# Holding a Strand and a Loop: A Minibinder Against an MBL Fold Metallo-hydrolase

Some binding sites offer a pocket to fill. This one offers a strand and a nearby loop, and it poses a mixed chemical problem. Greasy and positively charged side chains alternate along the strand, while the loop presents backbone groups that need hydrogen-bonding partners. A binder has to satisfy all of these at once, with side chains that suit very different neighbors only a few residues apart.

The target is an MBL fold metallo-hydrolase from Thermofilum, and the binder is a minibinder of 72 residues. Structures and outcomes here are all computed, not measured, so every effect on binding is a prediction.

Target sequence: MKLRYGDIVLTIEEEGVNINSEICIDVFKSTECKQHIYTRPIENTSQVMQLSPEERAETRGTRVRAFPCKPCIGNGETGGEATQSYLVKSQGFSIYFHGCRHMPCNLEGLQGEKIDILILKIGPENMSPEEASELVKTLKPALAVPLCHVPEDGHKFRDLASPYTQVVLSI

Starting binder sequence: MKKELKVMAINKDGDIEIQDLGNPDDADPKDLLKLAKAFKKLGFRAIFEARVPDPDDPTKYKQHLFELNADN

In the starting model, the binder's second strand lies along target strand M1 to Y5. The backbones of binder I16 and I18 hydrogen-bond with target K2 and R4, while their side chains pack on hydrophobic neighbors: I16 on M1 and L3, I18 on L3, Y5 and L143. Between and beside them, binder D15 hydrogen-bonds to the backbone of K2, E17 packs on R4, and D20 hydrogen-bonds to Y5.

The second contact area is the target segment S162 to T165. Binder R51 hydrogen-bonds to the backbone of S162 and T165, K60 packs on P163 and Y164, Y61 pairs backbone to backbone with P163, and Q63 packs on S162. Each step below changes the incumbent, the best design so far.

## Step 1: K60E

The first swap replaces the binder's loop lysine at position 60 with glutamate. It is expected to hurt badly, and the incumbent stays. K60 lies against target P163 and Y164. With E60 the model no longer places the binder confidently, so no new contacts can be read. The swap reverses the charge and shortens the side chain, and either change may cost the packing on this pair.

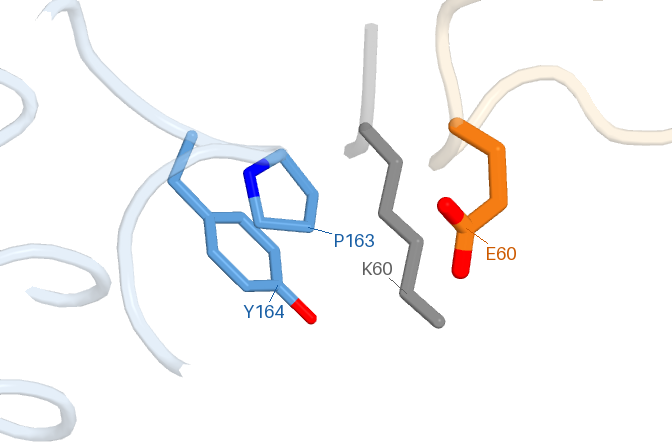
K60E at the target's P163 and Y164, with the old side chain gray, the new one orange and the target's residues blue. These views use one predicted model apiece and draw its polar contacts as dashes; the text counts only contacts that most of the models share.

## Step 2: I18S

Here isoleucine 18, in the middle of the binder's second strand, becomes serine. The prediction is a large loss, and the swap is not kept. I18 fills a greasy spot formed by target L3, Y5 and L143. Serine is small and polar, so it probably gives up most of that hydrophobic contact. The model finds no trustworthy placement for this variant either.

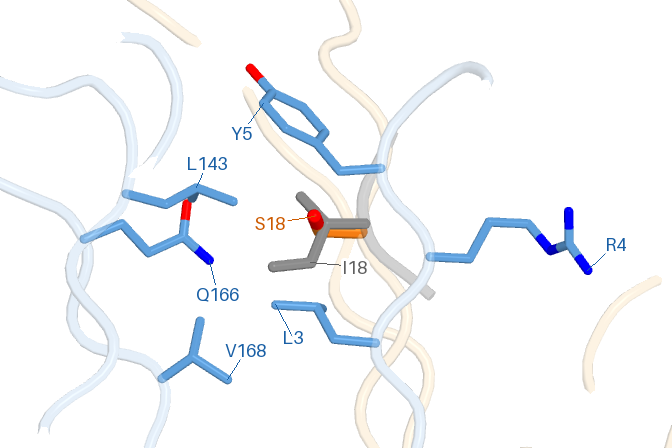
I18S beside target residues L3, R4, Y5, L143, Q166 and V168.

## Step 3: K6A

This swap trims lysine 6, on the binder's first strand, to alanine. It is expected to hurt, though less severely than the two before it, and the incumbent is unchanged. K6 makes only light contact with target Y5, A142, L143 and Q166, and A6 keeps just a faint touch on Q166. Binder E49 gains a hydrogen bond to Q166, but that does not rescue the prediction. The likely lesson is that even loose contacts from a long side chain count here.

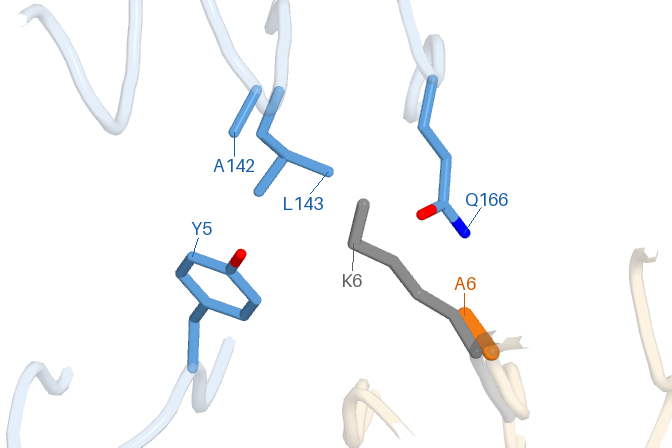
K6A near target residues Y5, A142, L143 and Q166.

## Step 4: R51G

Arginine 51, on the binder's third strand, is swapped for glycine. Predicted binding falls steeply, and R51 is retained. Its side chain hydrogen-bonds to the backbone of target S162 and T165 and also packs on T165. Glycine has no side chain to do either job, which plausibly explains the loss. The variant's own pose is too uncertain to inspect.

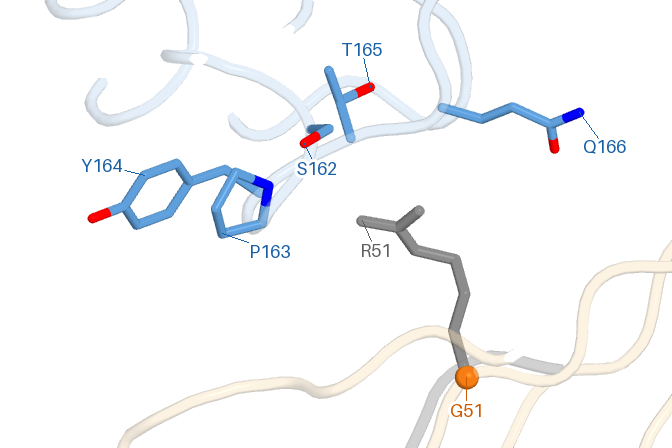
R51G at the target segment S162, P163, Y164, T165 and Q166.

## Step 5: D15W with K60M

Two swaps arrive together: aspartate 15 becomes tryptophan, and lysine 60 becomes methionine. The pair is expected to hurt badly, so neither is carried forward. D15 hydrogen-bonds to the backbone of target K2, and K60 packs on P163 and Y164. Tryptophan loses the negative charge beside a lysine, and methionine loses the positive charge at the loop. Either may contribute, but the pair cannot say which matters more, and the model offers no dependable pose.

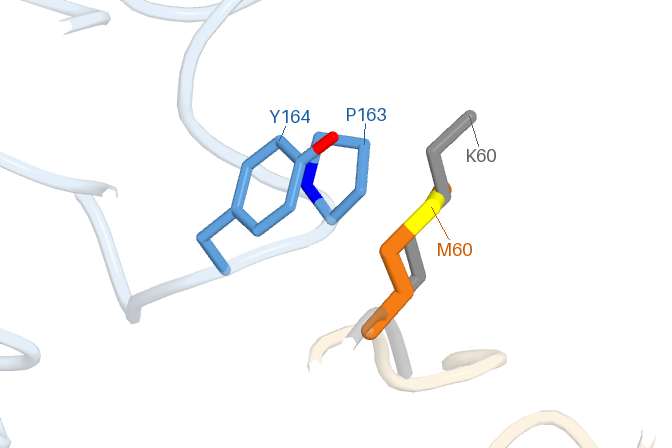
K60M at target residues P163 and Y164.

## Step 6: G14K with K60Y

Glycine 14, at the start of the binder's second strand, becomes lysine, while K60 becomes tyrosine. Together they are predicted to weaken binding, and the incumbent stands. K14 brushes target M1 and K2 just as lightly as G14 does. Y60 still packs on P163 and Y164, so the contacts do not account for the loss. One possibility is that K14 adds positive charge close to target K2, but the two swaps are not separated.

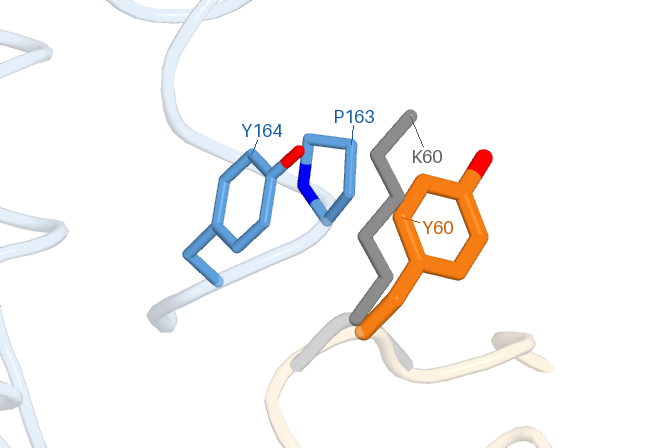
K60Y against target residues P163 and Y164.

## Step 7: Q63Y

Glutamine 63, on the binder's fourth strand, gives way to tyrosine. The predicted change is negligible, and the swap is not adopted. Q63 packs on target S162; Y63 does the same and also reaches P163, while binder E49 now packs on Q166. The larger aromatic ring probably accounts for the added reach, yet the extra contact brings no expected gain. This position appears to tolerate the change without rewarding it.

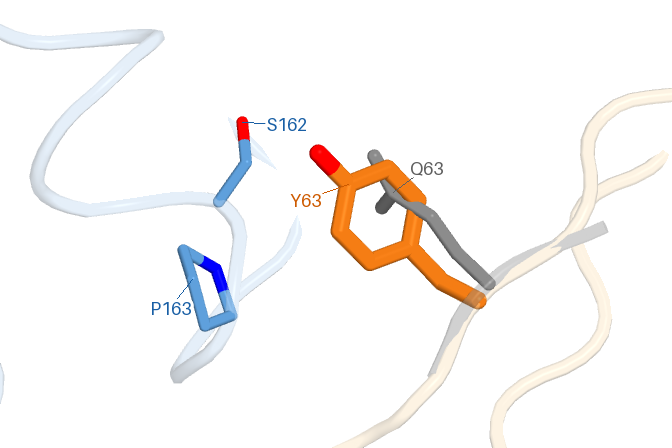
Q63Y beside target residues S162 and P163.

## Step 8: D15E

Aspartate 15 is lengthened to glutamate, keeping its negative charge. The outcome is again roughly level, and the incumbent keeps D15. In the starting model D15 hydrogen-bonds to the backbone of K2 and packs on that residue. E15 loses the hydrogen bond and only grazes K2. Retaining a negative charge near the target's lysine may offset the lost contact, though the model does not prove it.

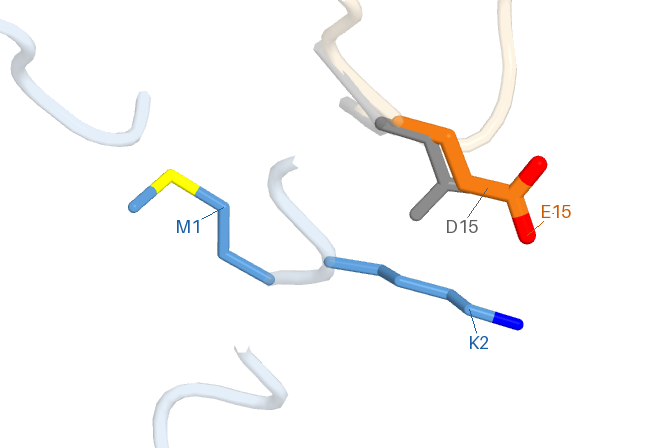
D15E near target residues M1 and K2.

## Step 9: E17K

Glutamate 17, on the binder's second strand, becomes lysine. This is expected to hurt badly, and E17 stays. It packs on target R4, where opposite charges face each other. Lysine would set positive against positive, and that repulsion is the likely problem. The model gives no reliable placement for the variant, so the inference rests on the contact that E17 makes.

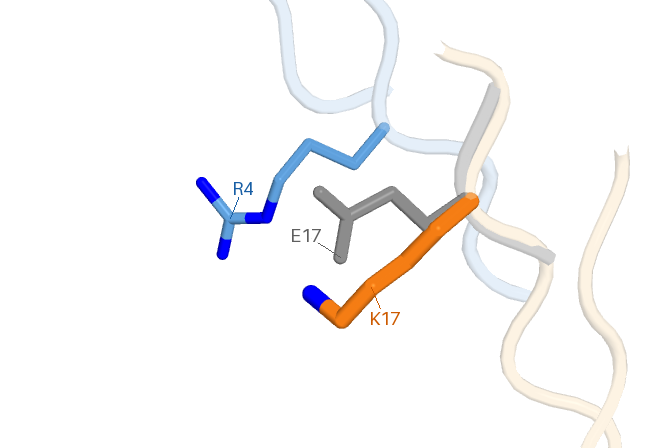
E17K facing target residue R4.

## Step 10: K6F with V52F

Phenylalanine now replaces both lysine 6 and valine 52, the latter on the binder's third strand. The pair is predicted to be worse than the incumbent and is dropped. F6 packs on target Q166, where K6 touches four residues lightly, and V52 has no steady target contact before or after. Binder Y61 gains packing on P163, but D20 loses both its hydrogen bond and its packing on Y5. That loss may contribute, though neither swap can be blamed alone.

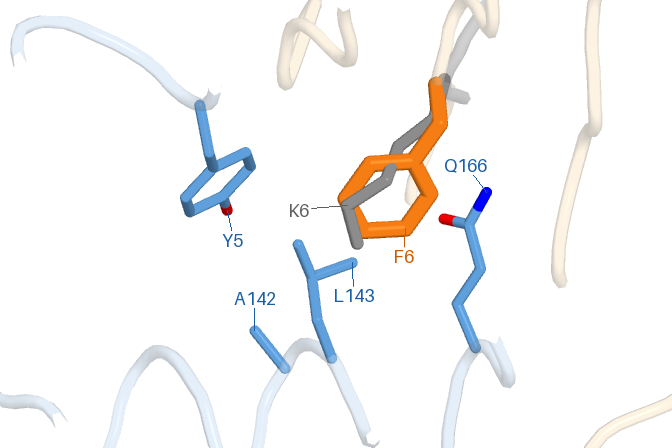
K6F among target residues Y5, A142, L143 and Q166.

## Step 11: K60F

Position 60 is tested again, this time alone, with phenylalanine for lysine. A large loss is predicted, and the incumbent keeps its lysine. K60 packs on P163 and Y164, a pair that might seem to invite an aromatic ring. Yet the model cannot settle F60 into a confident pose. Losing the positive charge is a plausible reason, since no uncharged replacement tried here has matched lysine.

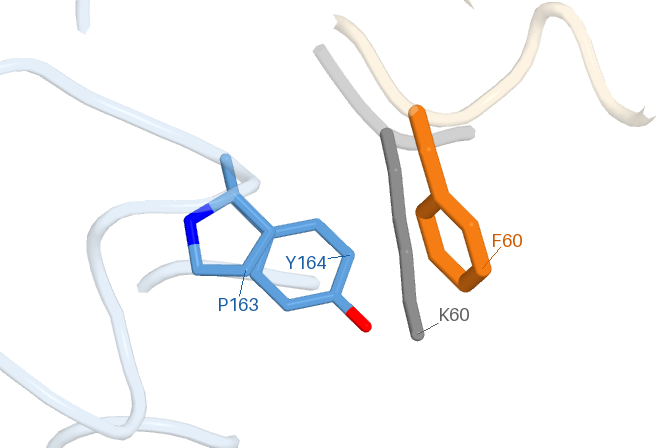
K60F at target residues P163 and Y164.

## Step 12: R51L

Arginine 51 becomes leucine, which keeps some bulk but has no polar group. Predicted binding drops sharply, and R51 remains. The arginine's hydrogen bonds to the backbone of target S162 and T165 are beyond leucine's chemistry. Bulk alone therefore seems a poor substitute, although the variant's pose is again too unsure to show what replaces those contacts.

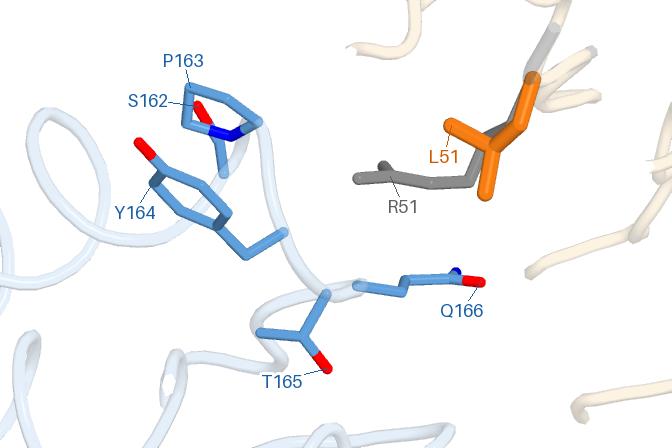
R51L at target residues S162, P163, Y164, T165 and Q166.

## Step 13: E4I with M8Q

Two swaps fall on the binder's first strand: glutamate 4 becomes isoleucine, and methionine 8 becomes glutamine. Together they are expected to help, and both enter the incumbent. M8 only skims target Q166, whereas Q8 hydrogen-bonds to it, and binder E49 now packs on Q166 too. Position 4 has no steady target contact in either form. Matching a polar side chain with polar Q166 is a reasonable explanation, but E4I's share is unknown.

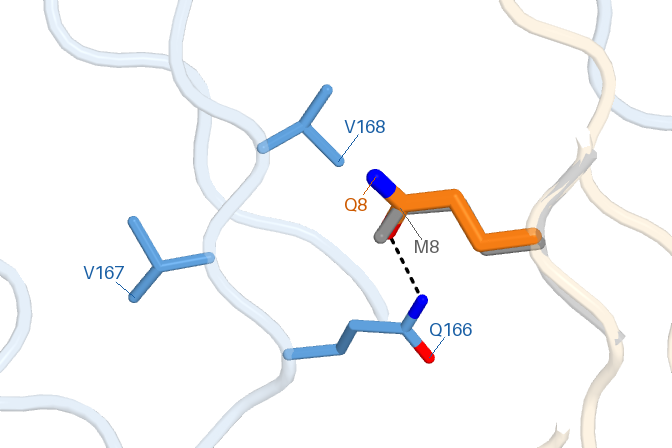
M8Q beside target residues Q166, V167 and V168.

## Step 14: I18E

With I4 and Q8 in place, isoleucine 18 is swapped for glutamate. The swap is expected to hurt badly, and I18 stays. Its surroundings are still target L3, Y5 and L143. A charged side chain is poorly suited to such a hydrophobic spot, which fits the similar loss with serine. Once more, the model gives no confident view of the variant.

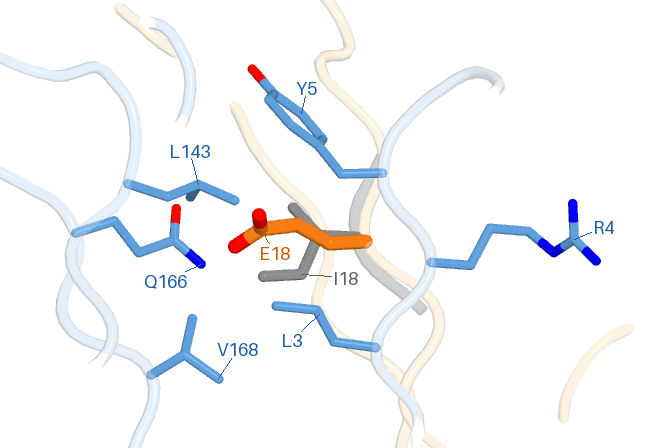
I18E near target residues L3, R4, Y5, L143, Q166 and V168.

## Step 15: I18L with R51A

This pair combines a mild change, isoleucine 18 to leucine, with a drastic one, arginine 51 to alanine. Predicted binding is far weaker, and neither swap is kept. L18 preserves the packing on L3, Y5 and L143 and the backbone pairing with R4. A51 loses all steady target contact. Binder Q63 picks up hydrogen bonds to the backbone of S162 and T165, R51's former partners, but D20 lets go of Y5. Losing the arginine is the likelier cause, in line with glycine and leucine there, though the pair leaves some doubt.

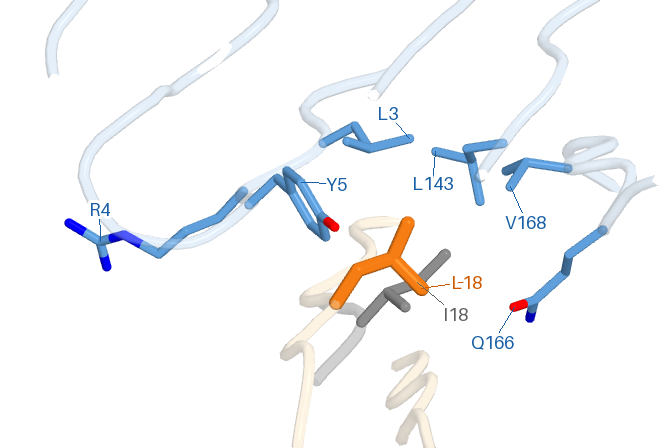
I18L among target residues L3, R4, Y5, L143, Q166 and V168.

## Step 16: K6R

Lysine 6 becomes arginine, so the positive charge stays while the polar end grows. This swap is expected to help, and R6 joins the incumbent. In the current model K6 already hydrogen-bonds to the backbone of target A142. R6 keeps that bond, packs on L143 and adds a hydrogen bond to Q166. Arginine's larger hydrogen-bonding group probably lets it serve more of these neighbors at once.

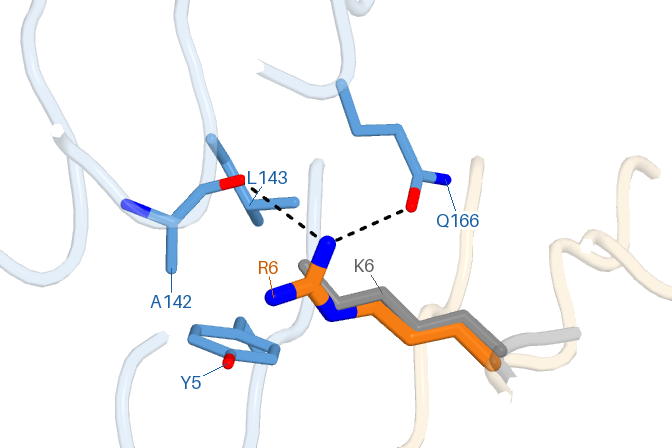
K6R at target residues Y5, A142, L143 and Q166.

## Step 17: R6E with E49Y

The new arginine 6 becomes glutamate, and glutamate 49, on the binder's third strand, becomes tyrosine. The pair is expected to hurt badly, and the incumbent is unchanged. E6 still hydrogen-bonds to Q166 but loses the A142 backbone bond and the packing on L143. Y49 makes weaker contact with Q166 than E49 does, Q8 loses its hydrogen bond there, and D20 loses Y5. D15 regains packing on K2, which is not enough. Glutamate's shorter side chain may explain what is lost at position 6, but the two swaps share responsibility.

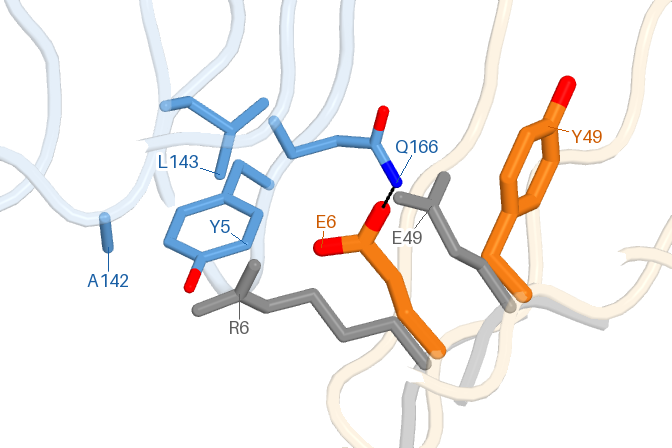
R6E and E49Y around target residues Y5, A142, L143 and Q166.

## The final design

The overall best is the starting design plus E4I, M8Q and K6R. It is predicted to bind far better than the start, with a confidently modeled interface, though whether it binds in reality is unknown.

Final binder sequence: MKKILRVQAINKDGDIEIQDLGNPDDADPKDLLKLAKAFKKLGFRAIFEARVPDPDDPTKYKQHLFELNADN

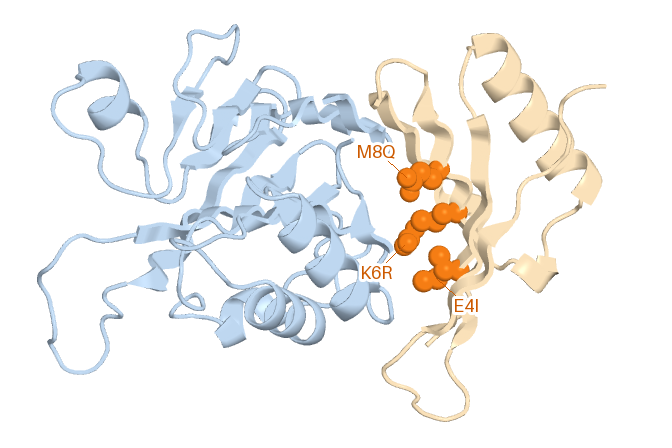
The whole final complex, with the target pale blue, the binder pale orange, and the side chains that differ from the start as orange spheres.

## What this target wants from a binder

The predictions favor a binder that pairs with the target's M1 to Y5 strand and matches its alternating chemistry. Position 18 needs a greasy side chain against L3, Y5 and L143: serine and glutamate are both expected to hurt badly. Leucine keeps the contacts, but it is tried only alongside the loss of R51, so its own value is open. Position 17 favors a negative charge facing R4, and lysine there should be avoided. Position 15 accepts aspartate or glutamate near K2; tryptophan appears only in a losing pair.

At the S162 to T165 segment, arginine 51 looks essential. Glycine and leucine are each predicted to cost a great deal, and alanine does no better in its pair. Lysine 60 is also best left alone. Glutamate and phenylalanine fail by themselves, while methionine and tyrosine fail in company, even though tyrosine keeps the packing. Position 63 is more forgiving, with glutamine and tyrosine about equal.

Around A142, L143 and Q166, the first strand offers room for improvement. Position 6 favors a long, positively charged side chain, arginine above lysine, and alanine is a poor choice. Phenylalanine and glutamate also do badly there, though only in pairs. Glutamine at position 8 suits Q166, but its benefit is tied to E4I. The broader lesson is to match charge and polarity to each neighbor first, because added size or extra contact does not reliably improve the prediction.